Nanobody Substitutions Against a Heavy-Metal-Associated Domain

The target is a heavy-metal-associated domain-containing protein from Nocardioides.

Target sequence: MCTSCNCSTAGTQTIDISTPEAAQTWSEEFTLTGVTCGGCAGNVTDAVTNVEGVDRAEVDVARSTLTVHAPSAVPREAIAAAVSAAGYGMG

Starting nanobody, numbered sequentially along the chain: QVQLVESGGGLVQAGGSLRLSCAASGFTSDDHNHRWYRQAPGKEREWVAAIRVITGSTYYADSVKGRFTISRDNAKNTVYLQMNSLKPEDTAVYYCNVLERLSPYTAAKYWGQGTQVTVSA

The two are predicted to dock like this:
Amino acid sequence: MCTSCNCSTAGTQTIDISTPEAAQTWSEEFTLTGVTCGGCAGNVTDAVTNVEGVDRAEVDVARSTLTVHAPSAVPREAIAAAVSAAGYGMG
Amino acid sequence: QVQLVESGGGLVQAGGSLRLSCAASGFTSDDHNHRWYRQAPGKEREWVAAIRVITGSTYYADSVKGRFTISRDNAKNTVYLQMNSLKPEDTAVYYCNVLERLSPYTAAKYWGQGTQVTVSA
Repeated sequence: MCTSCNCSTAGTQTIDISTPEAAQTWSEEFTLTGVTCGGCAGNVTDAVTNVEGVDRAEVDVARSTLTVHAPSAVPREAIAAAVSAAGYGMG
Repeated sequence: QVQLVESGGGLVQAGGSLRLSCAASGFTSDDHNHRWYRQAPGKEREWVAAIRVITGSTYYADSVKGRFTISRDNAKNTVYLQMNSLKPEDTAVYYCNVLERLSPYTAAKYWGQGTQVTVSA
């Protein structure tokens, strides 16, 4: 559970990472719940990158989204389990 | 781009020693967690050892504790796995793996191609 997030200044940065996918690789965007700051984003990306097959994880706090990159599709259940174990929800 | 190149594998008799190297380049941050994994024929890939770059802390699987030592040479961006008292059960392809924190919002994982270690009776 993230009880020590440093959220005091997180709300002003809007970064549009609109094209995370490469033509030859798998990429999928998921909705997160409970991710309100950079510290929370760090916990989610740490947990998700440890999932078998995941190459890269990005969190957009302003949009409450997680983007996962991999060479082939990763089961949603595995990603959701990692996010849940980190203390957050995935919609 | 990030590249991980393993070397030092080969054939060795039981009781012998080998030192594996993982030369790393192309990282954009200094926040890395370096790990070694291995996969024996017909078995699933298993974790062997890890070193956290920031703290210098090392961790080992029970099956290799006391025999294997992970270390890092910061000047060369190279991680080593010293394998002593090798057993036939240690025969596997050994993989270097790195977790890199690119930003507070982004993390990435990289794998090397593997190096074969064969321990004969």

Every structure and binding outcome here comes from computation, not measurement.

The first mutant carries R35N in CDR1 and K109T in CDR3. Seemingly, its predicted affinity is lower than that of the starting design, which remains the running best. The binder's Arg35 hydrogen-bonds to target Asn50, while its Lys109 bonds to the backbones of target Thr49, Val51 and Asp55. The shorter replacements may lack the necessary reach, but the mutant has no reliable pose in which to check this.

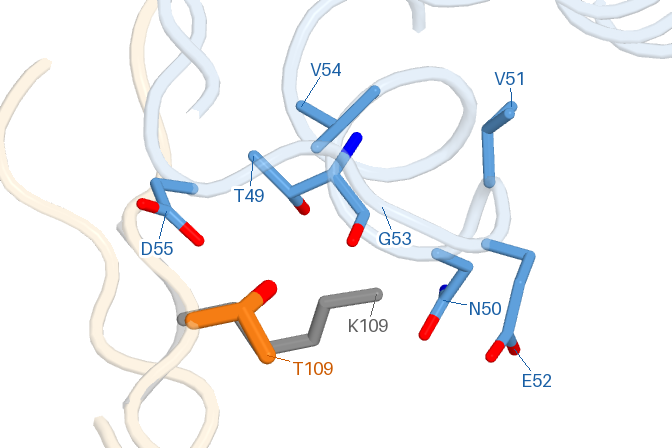
K109T is overlaid on the earlier pose near target Thr49, Val51 and Asp55, with the old side chain gray, the new one orange and target residues blue. Dashes in these pictures mark polar contacts in a single prediction; the text goes by what most predictions agree on, which may be fewer bonds.

Introducing R35F with Y105I in CDR3 is predicted to lower binding. The binder's Tyr105 rests against target Gly38, Ala41 and Val61 and makes a main-chain hydrogen bond with Val59. Isoleucine may cover these small helical residues less well than a flat ring, and phenylalanine cannot replace Arg35's hydrogen bond. The new contacts are uncertain.

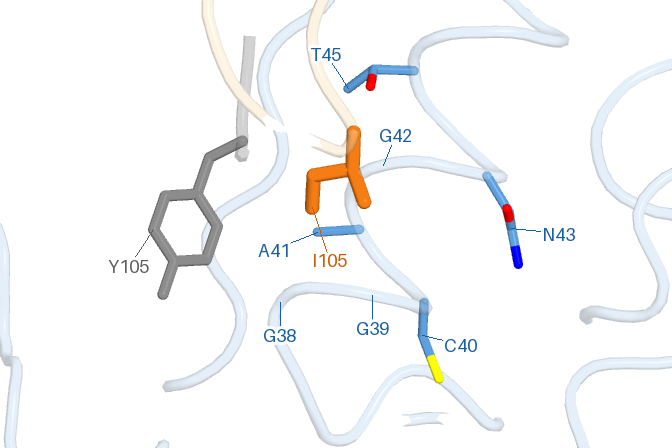
Y105I is overlaid on the earlier pose near target Gly38 and Ala41.

As long as the CDR3 substitutions R101H and A108P are included, the binder is expected to underperform the running best. Its Arg101 hydrogen-bonds to target Thr45 and the Gly42 backbone and forms a salt bridge with Asp46, while Ala108 touches target Arg56. Histidine is shorter and mostly neutral, and proline restricts the backbone. Either could explain why the mutant cannot be placed with confidence.

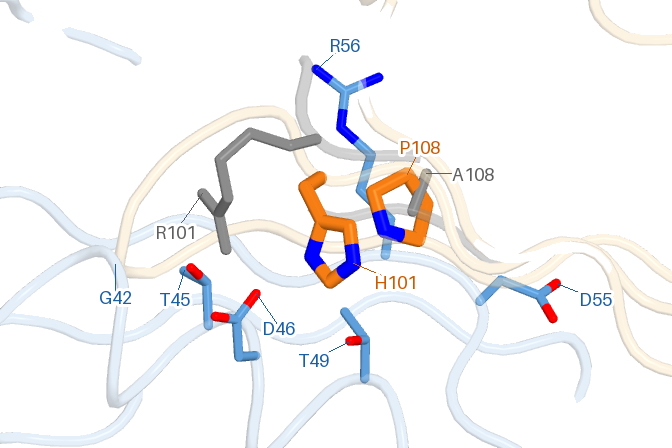
R101H and A108P are overlaid on the earlier pose near target Gly42, Thr45, Asp46 and Arg56.

The CDR3 combination L99Y, R101K and K109L appears detrimental to predicted binding, and yields no dependable complex. It enlarges the binder's Leu99, which lies against target Thr49, and alters two polar contacts. Lysine keeps Arg101's charge but lacks its broad hydrogen-bonding head, and a leucine side chain at 109 cannot donate hydrogen bonds.

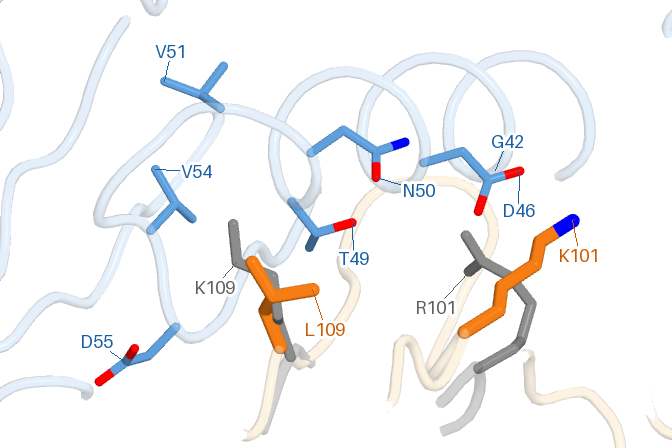
K109L and R101K are overlaid on the earlier pose near target Gly42, Asp46, Thr49 and Val51.

The R35G/L99W mutant's computed affinity is seemingly below that of the running best. Glycine removes the side chain that reaches target Asn50, and tryptophan adds considerable bulk beside Thr49. Without a trustworthy pose, these effects cannot be separated.

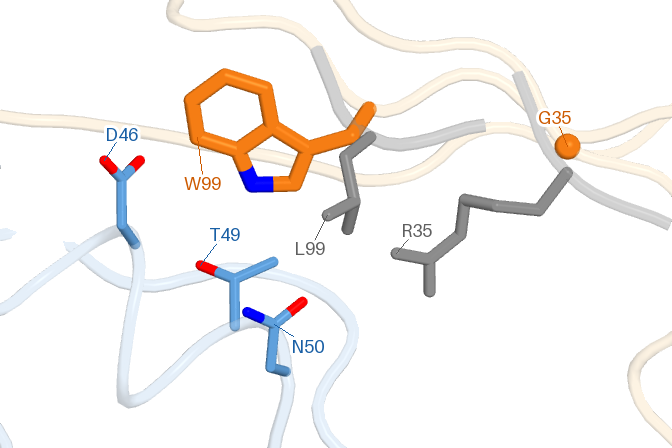
L99W and R35G are shown with target Asp46, Thr49 and Asn50.

Introducing L99P and P104T should, by prediction, weaken binding. The binder's Leu99 packs against target Thr49, and Pro104 makes a main-chain hydrogen bond with target Gly42. Adding one proline and removing another may reshape CDR3, though the mutant's placement is unresolved.

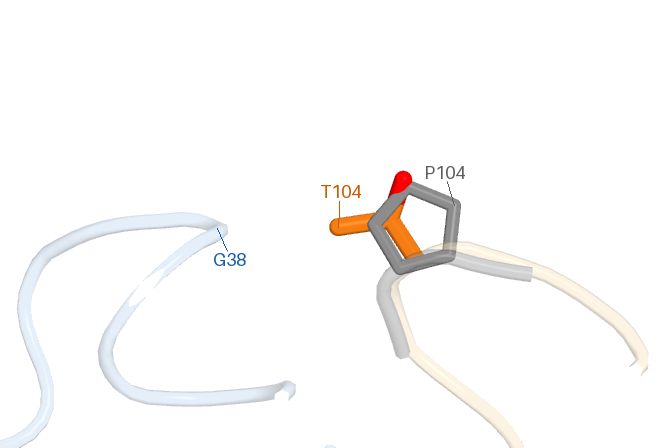
P104T is shown with target Gly38.

With L99F and T106E included, the binder is expected to outbind the running best, and both substitutions are carried forward. Phe99 retains the contact with target Thr49 and extends to Asp46. Glu106 lies against target Arg56 and Glu58, as threonine did, but adds a salt bridge to Arg56. The binder's Ala107 also gains a backbone hydrogen bond to Thr49. Together, these gains plausibly outweigh any repulsion between Glu106 and Glu58.

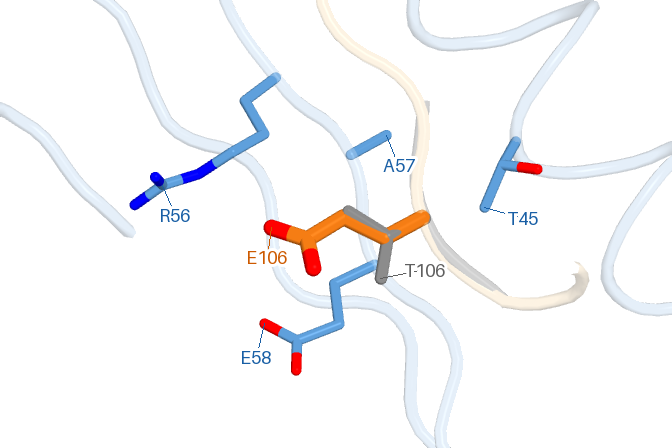
T106E is shown with target Arg56, Ala57 and Glu58.

R101S, Y105N and K109G together appear strongly detrimental to predicted binding. They remove the binder's salt bridge to target Asp46, its ring over Gly38, Ala41 and Val61, and the lysine that reaches Thr49 and Val51. No convincing pose emerges, perhaps because three large side chains shrink at once.

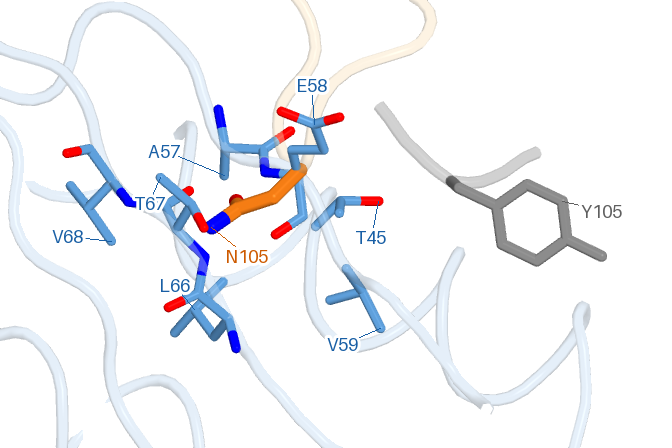
Y105N is overlaid on the earlier pose near target Ala57, Glu58 and Val59.

Seemingly, the R101Q/Y105R mutant has a far lower predicted affinity than the running best. Glutamine can hydrogen-bond but cannot keep Arg101's salt bridge to target Asp46, and arginine brings a charge to the nonpolar patch that Tyr105 covers. Both explanations are tentative, since the docking is uncertain.

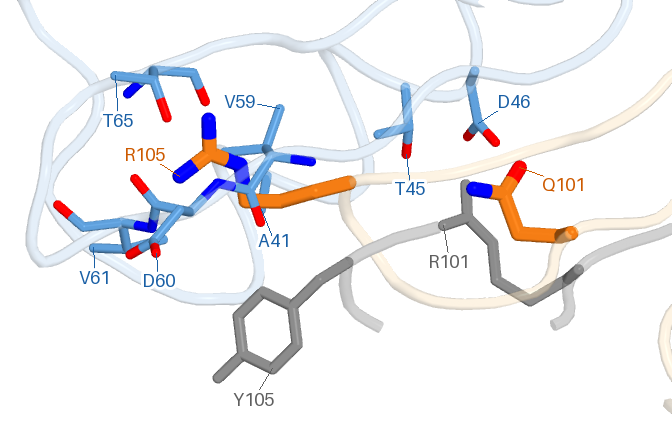
Y105R and R101Q are overlaid on the earlier pose near target Ala41, Asp46 and Val61.

Introducing Y105F and A107K is predicted to lower binding sharply. The first removes only a hydroxyl from the binder's ring. The second lengthens a residue that touches target Thr45 and Thr49 and pairs its backbone with Ala57. The model finds no secure arrangement, and the old contacts offer no clear reason.

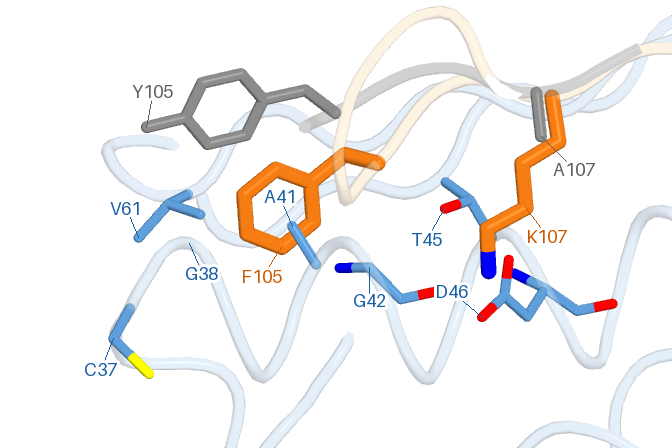
A107K and Y105F are overlaid on the earlier pose near target Ala41, Thr45, Asp46 and Val61.

When Y59D in CDR2 accompanies Y105F and A107K, the binder is expected to outbind the running best, and all three are retained. Phe105 preserves tyrosine's contacts, suggesting that the hydroxyl is dispensable. Lys107 gives up the backbone bond to target Thr49 but stretches along Thr45, Asp46 and Thr49, forming a salt bridge with Asp46. The binder's Phe99 shifts from target Asp46 toward Asn50, and Lys109 stops packing against Thr49. Only Y59D distinguishes this mutant from the previous one, yet binder position 59 has no lasting target contact before or after, so the contacts do not explain the reversal.

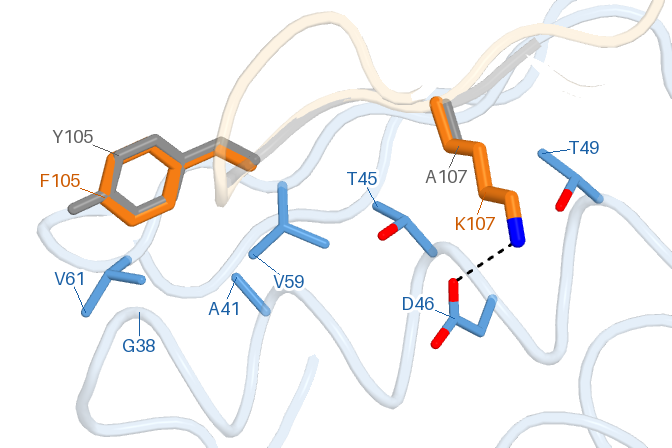
Y105F and A107K are shown with target Gly38, Ala41, Thr45, Asp46 and Val61.

R35S, F99L and R101G together appear highly detrimental in the prediction, leaving no credible pose. The binder's Arg35 now only grazes target Asn50, and leucine at 99 worked in the starting design. Losing Arg101's bonds to target Gly42, Thr45 and Asp46 is therefore the likeliest cause, although it is not isolated.

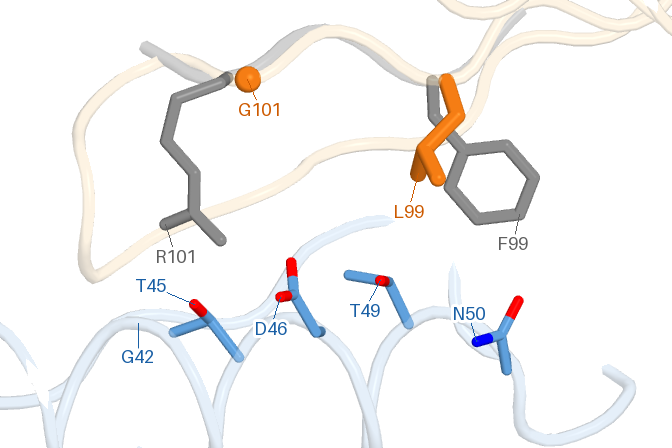
F99L and R101G are overlaid on the earlier pose near target Gly42, Asp46, Thr49 and Asn50.

For H32R in CDR1 with T55G in CDR2, the computed affinity is seemingly far below that of the running best. Neither binder position touches the target consistently, before or after. Elsewhere, Phe99 loses target Asn50, and Lys109 loses its bond to the Val51 backbone while coming to rest on Asp55. An indirect change in loop shape is possible, but these shifts hardly explain so large a drop.

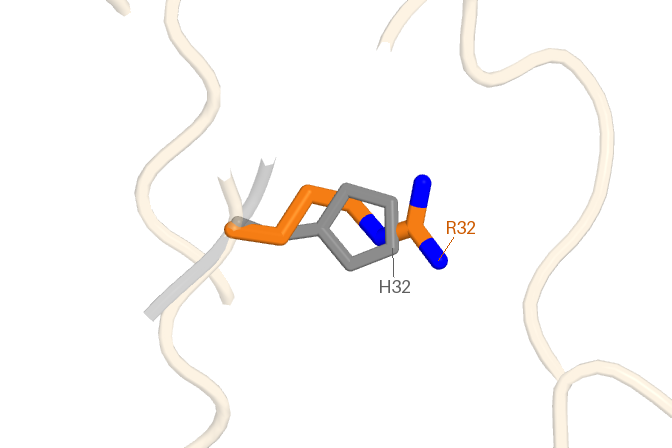
H32R is shown with no target residue close enough to draw.

Introducing F105N and K107R is predicted to reduce binding greatly. Asn105 keeps the main-chain bond to target Val59 and adds a side-chain bond to it, but abandons Gly38, Ala41 and Val61. Arg107 keeps the Asp46 salt bridge and reaches the Gly42 backbone, while the binder's Arg101 loses its bond to Thr45. The new polar contacts apparently cannot make up for the lost ring, competition between the arginines, or both.

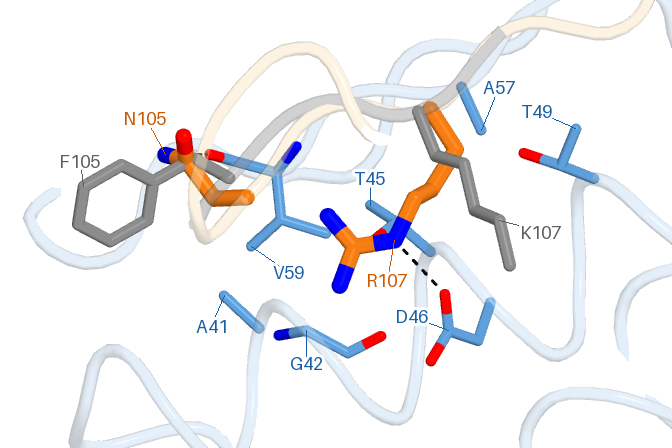
K107R and F105N are shown with target Ala41, Gly42, Thr45, Asp46 and Val59.

As long as H32R and F99M are included, the binder is expected to outbind the running best, and both are carried forward. Met99 touches target Thr49 and Asn50 just as phenylalanine did, and Arg32 stays clear of the interface. Flexible methionine may fit the helix more comfortably, but the contacts do not account for the gain. The result also points to T55G as the likelier liability in the earlier H32R mutant.

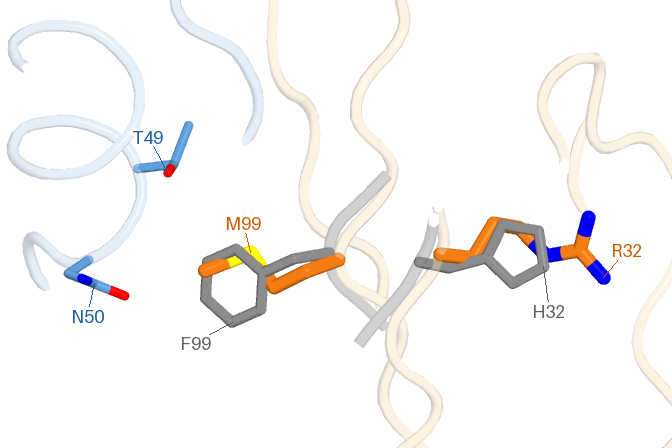
F99M and H32R are shown with target Thr49 and Asn50.

R101K with L102I appears severely detrimental to modelled binding. Ile102 only brushes target Arg56, as leucine did, but Lys101 holds none of arginine's contacts. The binder's Lys107 takes over the bonds to target Gly42 and Thr45, seemingly without compensating. Positive charge alone is probably insufficient at 101, where arginine's guanidinium group can engage several partners at once.

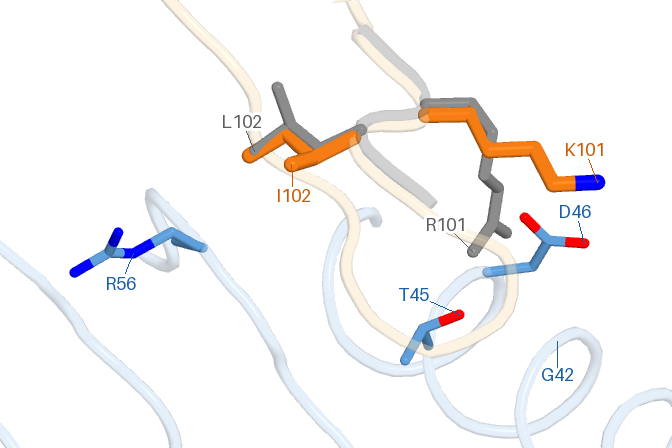
R101K and L102I are shown with target Gly42, Thr45, Asp46 and Arg56.

Seemingly, the K107L/A108E mutant's predicted affinity is far lower than that of the running best. Leu107 preserves the packing against target Thr45, Asp46 and Thr49 and the main-chain bond to Ala57, but loses the salt bridge. Glu108 stays against target Arg56 and gains a hydrogen bond to Gln24. A nonpolar group beside Asp46 is a plausible cost, though Glu108 may also contribute.

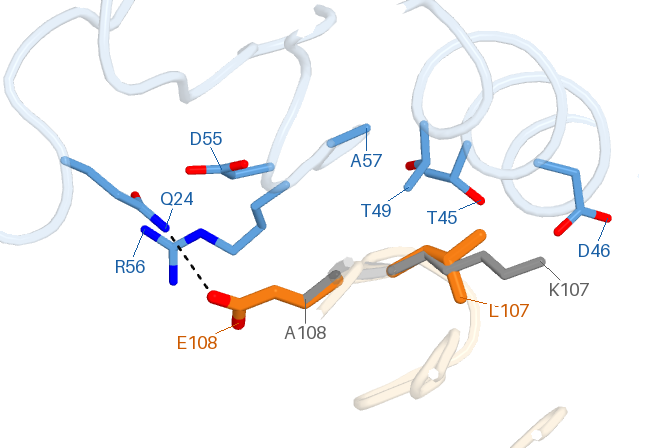
K107L and A108E are shown with target Gln24, Thr45, Asp46, Thr49 and Arg56.

The best design overall is the one obtained with H32R and F99M. It differs from the start by H32R, Y59D, L99M, Y105F, T106E and A107K, and is predicted to bind far better, with moderate confidence in its interface.

Final sequence: QVQLVESGGGLVQAGGSLRLSCAASGFTSDDRNHRWYRQAPGKEREWVAAIRVITGSTDYADSVKGRFTISRDNAKNTVYLQMNSLKPEDTAVYYCNVMERLSPFEKAKYWGQGTQVTVSA

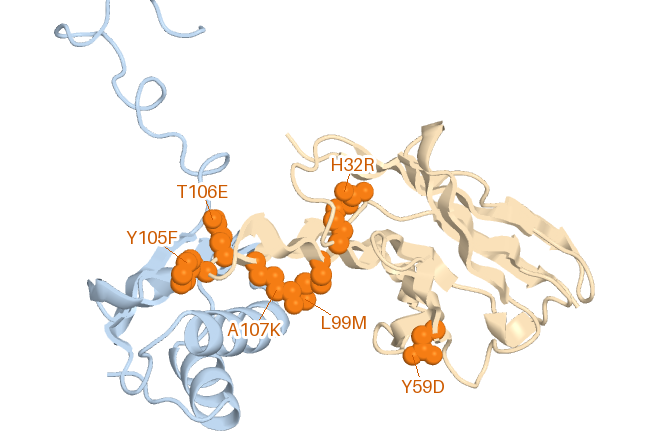
The final complex is shown with the target pale blue, the binder pale orange and the side chains that differ from the start as orange spheres.

The predictions favor a CDR3 that lies along the target's helix and neighboring strand, with binder residues 105, 107 and 109 making main-chain bonds to target Val59, Ala57 and Asp55. On the helix, they favor arginine at binder position 101 and lysine at 107 around Asp46, an aromatic ring at 105 over Gly38, Ala41 and Val61, and methionine at 99 against Thr49 and Asn50. They also favor glutamate at 106 and alanine at 108 beside target Arg56, and lysine at 109 reaching the Thr49 and Val51 backbones.

The predictions disfavor mutants that replace the binder's Arg101, even with lysine, or that remove the ring at 105, substitute Lys109 or add proline to CDR3. Away from the interface, they support keeping the binder's Asp59 and probably Thr55. Because every mutant combines substitutions, most of these preferences remain inferences.